Side chains at the interface of a phosphoesterase minibinder

A tyrosine on a loop marks this site on the target, a phosphoesterase from Negativicutes, and nearby a short helix mixes acidic and hydrophobic side chains. The binder is a helical miniprotein of 91 residues. All structures and outcomes here are computed, not measured.

Target sequence: MKIGIISDTHGCHERWSLAYDKYFKDADMIIHAGDVLYHGPRNPMLSDYNPAKLAEKINACPMPVVICRGNCDSEVDTLVLDMPIQAPYTYVVAEGLKIVTTHGHYVETDEDKDKMAKALKADLFISGHVHINVLEKRGNTVFLNPGSPSLSKREDKKSTVAILEDKKISIIDIDTDEIIMSLTL

Starting binder: GYEERYRRLKELIARLFEKEGSVKNAREVLLRRLGNHPRYGEKVRIVLRAMRKYEDVPDFEVVAAKLMYALMVVLPEKDTEEIAEEIEKLV

Each variant makes one substitution in the reference, meaning the best design so far, and is compared with it.

Problem: Binder E3, in helix 1, rests against target M45. Would E3A hurt binding?

Solution: No, it is predicted to have no real effect. Alanine only grazes M45, so the longer side chain probably adds little. The reference keeps E3.

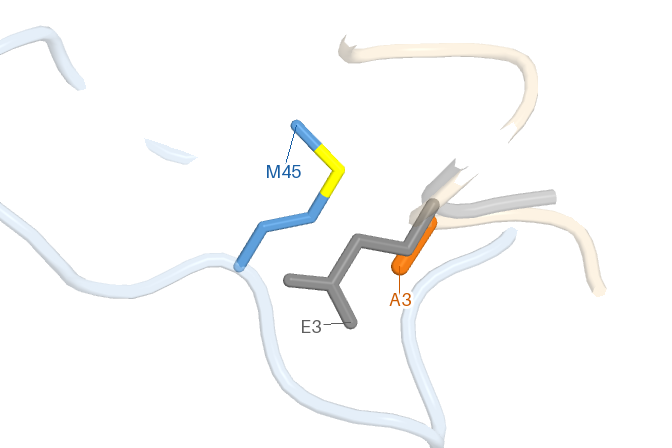
E3A beside target M45, with the old side chain gray, the new one orange and the target's residues blue. Each close-up shows one of several predicted models, with close polar atoms joined by dashes; only those that persist from model to model count as bonds in the text.

Problem: Binder Y69, in helix 4, lies against target L37, Y38 and P51 and hydrogen-bonds to D77. How does Y69R rate?

Solution: Very harmful, by prediction, so Y69 stays. The variant cannot be placed reliably on the target. Arginine could in principle pair with D77, but it likely cannot replace a ring among hydrophobic neighbours.

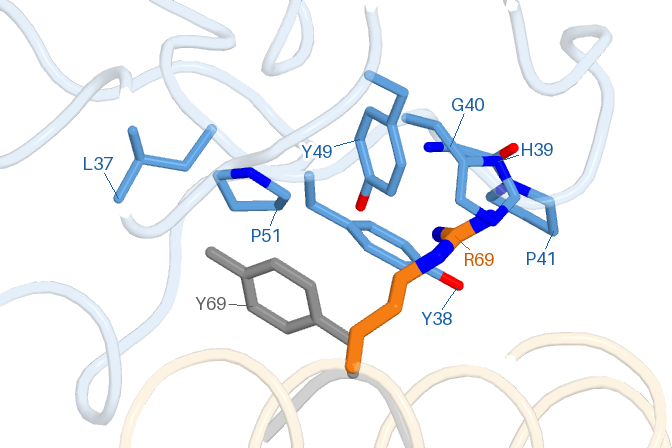
Y69R laid onto the earlier design's pose, near target L37, Y38 and P51.

Problem: Binder K53, in helix 3, sits near target R69, another positive charge. If built, would K53Y beat the reference?

Solution: Probably not; they are expected to be even, and K53 remains. Tyrosine removes the charge and just brushes target E75, which suggests that the repulsion costs little.

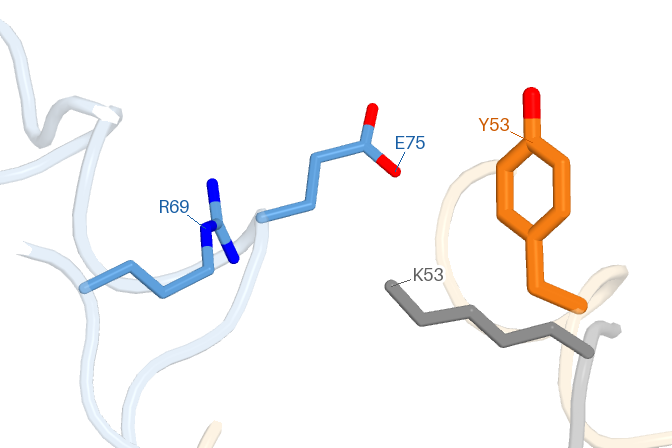
K53Y with target R69 and E75.

Problem: Does Y69L, replacing the binder ring that meets target L37, Y38, P51 and D77, improve or worsen binding?

Solution: It greatly worsens predicted binding and is dropped. No dependable binding arrangement emerges. Hydrophobicity alone seems insufficient, as leucine offers neither tyrosine's flat ring nor its hydroxyl.

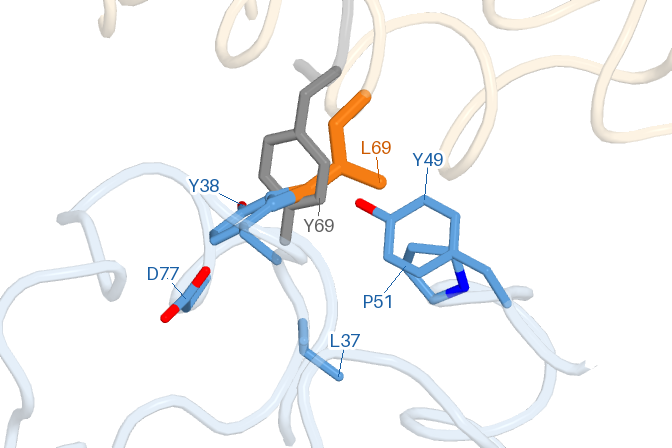
Y69L with target L37, Y38, P51 and D77.

Problem: Binder K66, in helix 4, makes only glancing contact with target Y38. What is the call on K66F: keep, cut or indifferent?

Solution: Keep; predicted binding improves, and this variant becomes the reference. F66 settles against Y38 and forms a backbone hydrogen bond with it, while binder V62 gains contact with target P41. A rigid ring plausibly suits the tyrosine better than a flexible, charged chain does.

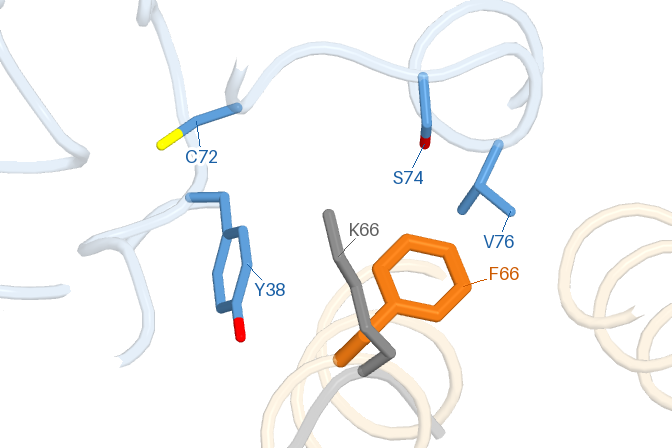
K66F with target Y38, C72, S74 and V76.

Problem: Binder M72, in helix 4, has no lasting contact with the target. What is the outcome of M72V?

Solution: A predicted improvement, so V72 joins F66 in the reference. Valine has no lasting target contact either. Elsewhere, binder Y2 takes over from binder Y6 against target M45, and binder K53 hydrogen-bonds to the backbone of target N71. The effect may be indirect, and the contacts do not settle its cause.

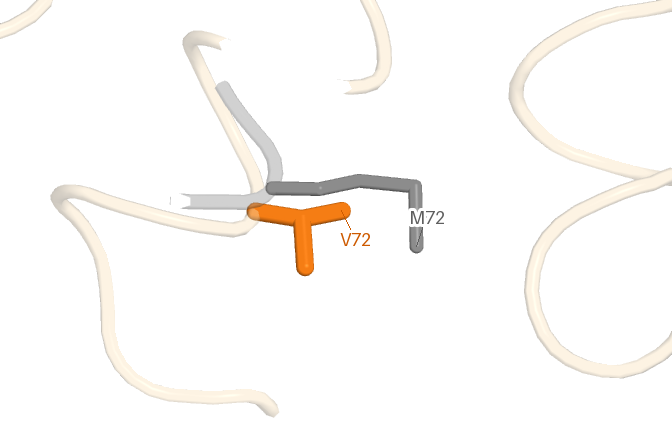
M72V, with no target residue close enough to be drawn.

Problem: Binder F66 now leans on target Y38. Would F66I hurt binding?

Solution: Yes, it is predicted to hurt badly, and F66 stays. The variant has no trustworthy placement on the target. Isoleucine lacks the ring and branches next to the backbone, which may suit both Y38 and the binder's helix poorly.

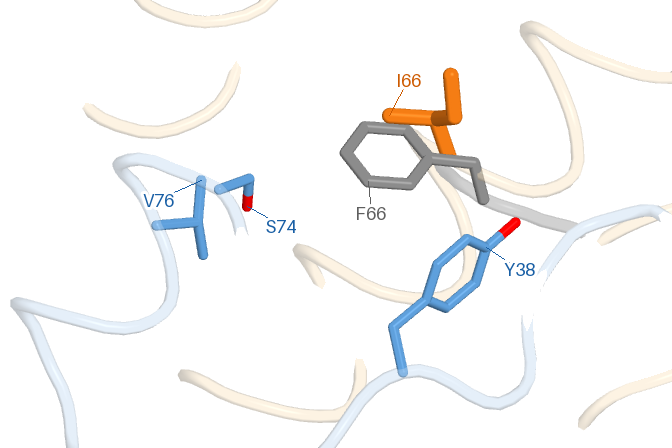
F66I with target Y38, S74 and V76.

Problem: In the current reference, binder V73 in helix 4 touches target P51 and A52. How does V73L rate?

Solution: Beneficial, by prediction, and it is carried forward. Leucine keeps both contacts and also reaches target L37 and V80. Its extra length probably fills this hydrophobic patch more completely.

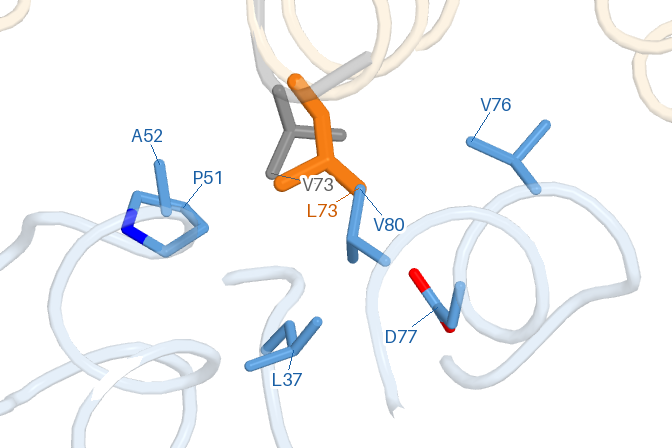
V73L with target L37, P51, A52 and V80.

Problem: Binder A70, in helix 4, sits against target V76. Would an A70S variant beat the reference?

Solution: Probably not; they are modelled as even, so A70 remains. Serine keeps the V76 contact and appears small enough to fit, but its hydroxyl gains no bond to the target.

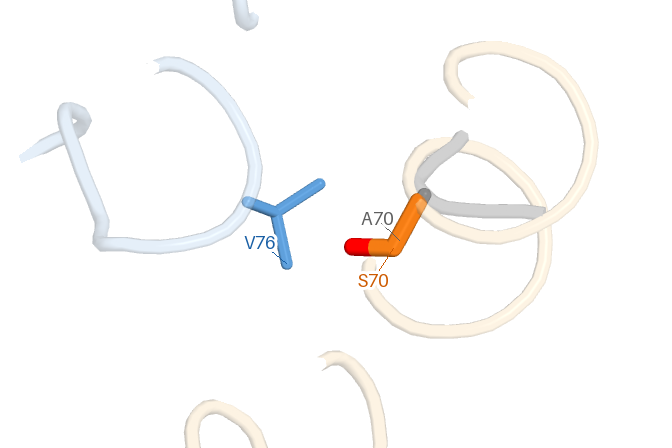
A70S with target V76.

Problem: Binder I46, in helix 3, contacts target E75 and L79. Does I46K improve or worsen binding?

Solution: Neither; the prediction is neutral, and I46 stays. Lysine touches L79 but forms no salt bridge with E75. Binder A50 now meets E75 and binder F66 meets target S74, perhaps offsetting the contact lost at position 46.

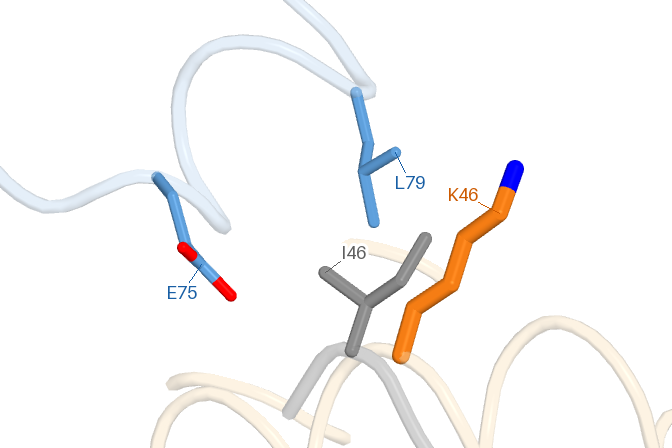
I46K with target E75 and L79.

Problem: Binder Y6, in helix 1, touches target H39 and M45 in the starting design but has no consistent partner in the reference. Is Y6L one to keep, cut or treat indifferently?

Solution: Cut; predicted binding worsens sharply. Leucine reaches M45 and binder F66 gains target S74, but binder Y2 loses target M45, Y49 and P51. Y6 may help hold helix 1 where Y2 can reach them.

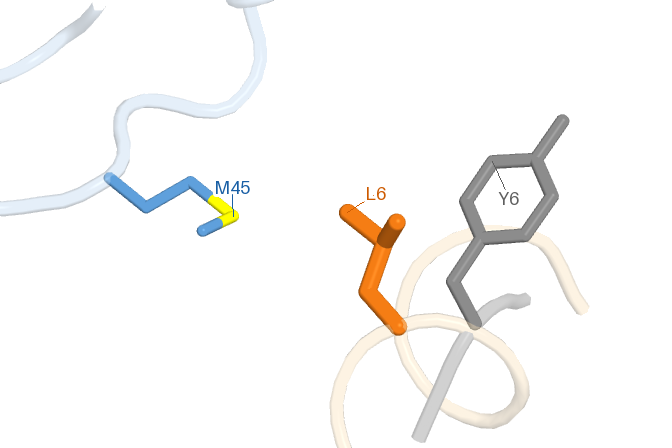
Y6L with target M45.

Problem: Binder F66 lies against target Y38 and makes a backbone hydrogen bond to it. What comes of F66K, which restores the starting residue?

Solution: A reduction in predicted binding, so F66 is retained. Lysine still contacts Y38, but without the hydrogen bond. Target E75 also loses its contact with binder I46 and its salt bridge with binder R49. The ring may therefore help seat helix 3 as well.

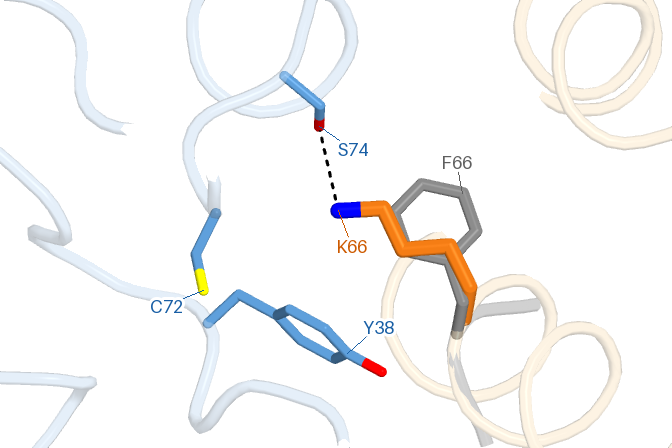
F66K with target Y38, C72 and S74.

Problem: Would F66V, putting a small side chain in place of the binder ring beside target Y38, hurt binding?

Solution: Yes, it is predicted to hurt severely and is not kept. Valine touches Y38, but the hydrogen bond and the same E75 contacts disappear. These losses match lysine's, so they do not explain the larger drop. Branching next to the backbone, shared with isoleucine, is a plausible cause.

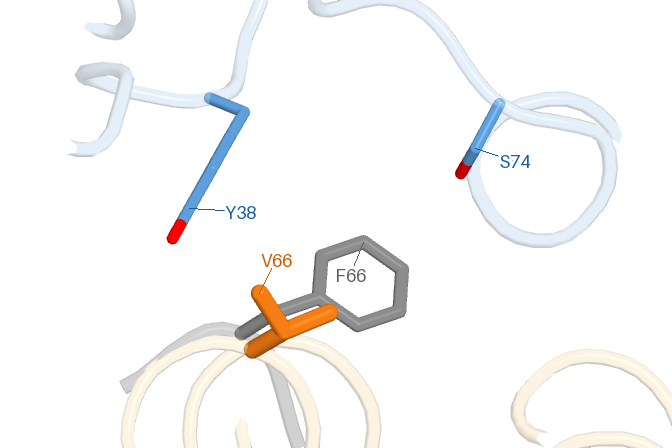
F66V with target Y38 and S74.

Problem: How does F66E rate, with an acid replacing the binder ring that rests on target Y38?

Solution: Harmful, by prediction, and the reference stands. Glutamate contacts Y38 without the hydrogen bond. Binder L73 gains target D77, but binder I46 loses target E75 and L79, and binder R49 loses its salt bridge. Since either charge falls short here, the missing ring probably matters more than the sign.

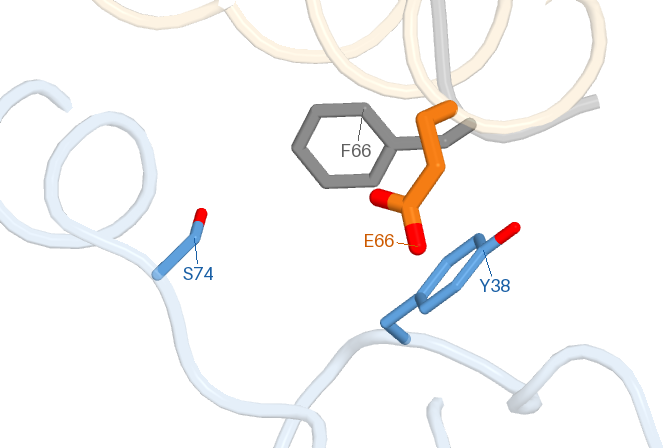
F66E with target Y38 and S74.

Problem: Binder V74, in helix 4, touches target L79. If built, would V74L outdo the reference?

Solution: Probably not; a tie is predicted, and V74 stays. Leucine keeps L79 and adds target V76. Valine may already supply most of the useful packing here.

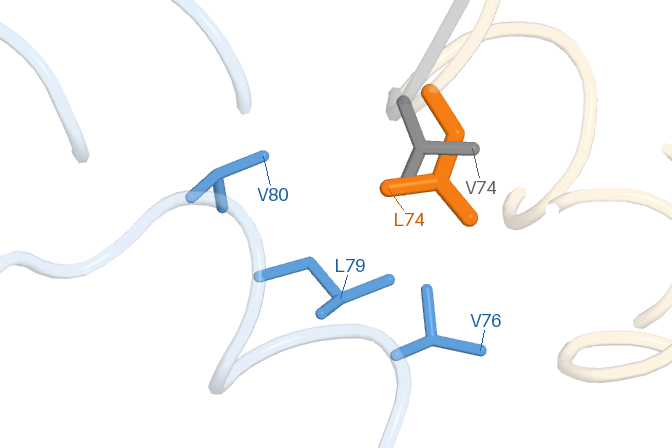
V74L with target V76, L79 and V80.

Problem: Binder A70 presents only a methyl group to target V76. Does A70Y improve or worsen binding?

Solution: It worsens predicted binding by a wide margin, so alanine stays. Tyrosine touches target S74 and V76, and binder F66 gains target P41, yet binder I46 and R49 lose target E75. Given that serine is tolerated, the bulky ring probably crowds a tight space and shifts helix 3.

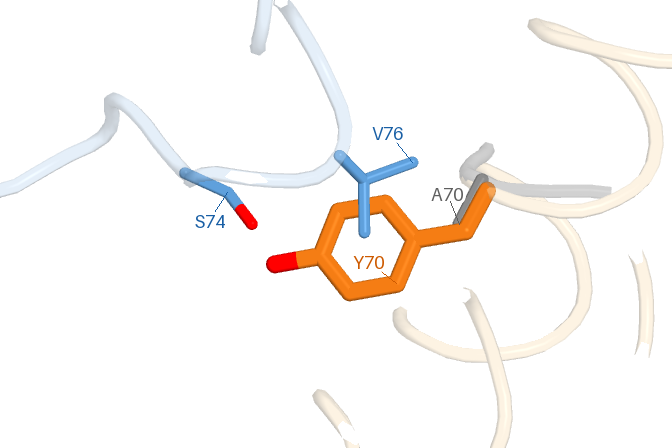
A70Y with target S74 and V76.

The best design overall carries K66F, M72V and V73L. It is predicted to bind far better than the start, with a confidently modelled interface.

Final binder: GYEERYRRLKELIARLFEKEGSVKNAREVLLRRLGNHPRYGEKVRIVLRAMRKYEDVPDFEVVAAFLMYALVLVLPEKDTEEIAEEIEKLV

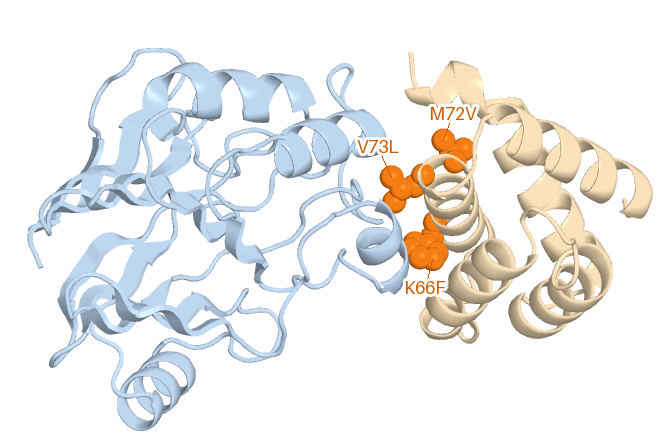
The final complex, with the target pale blue, the binder pale orange and the side chains that differ from the start as orange spheres.

The predictions favor an interface carried by binder helix 4. They call for phenylalanine at 66 against target Y38, tyrosine at 69 to meet target L37, Y38 and P51 and bond to D77, and leucine at 73 to span target L37, P51, A52 and V80. Binder position 70 does best small, opposite target V76, while 74 accepts valine or leucine beside target L79.

Around this core, the favored design keeps binder Y2 against target M45, Y49 and P51, and binder R49 paired with target E75. Binder Y6 and V72 are preferred despite lacking lasting target contacts, whereas positions 3, 46 and 53 tolerate the substitutions tried. The predictions disfavor arginine or leucine at 69, a bulky ring at 70, leucine at 6, and charged residues or, above all, valine and isoleucine at 66.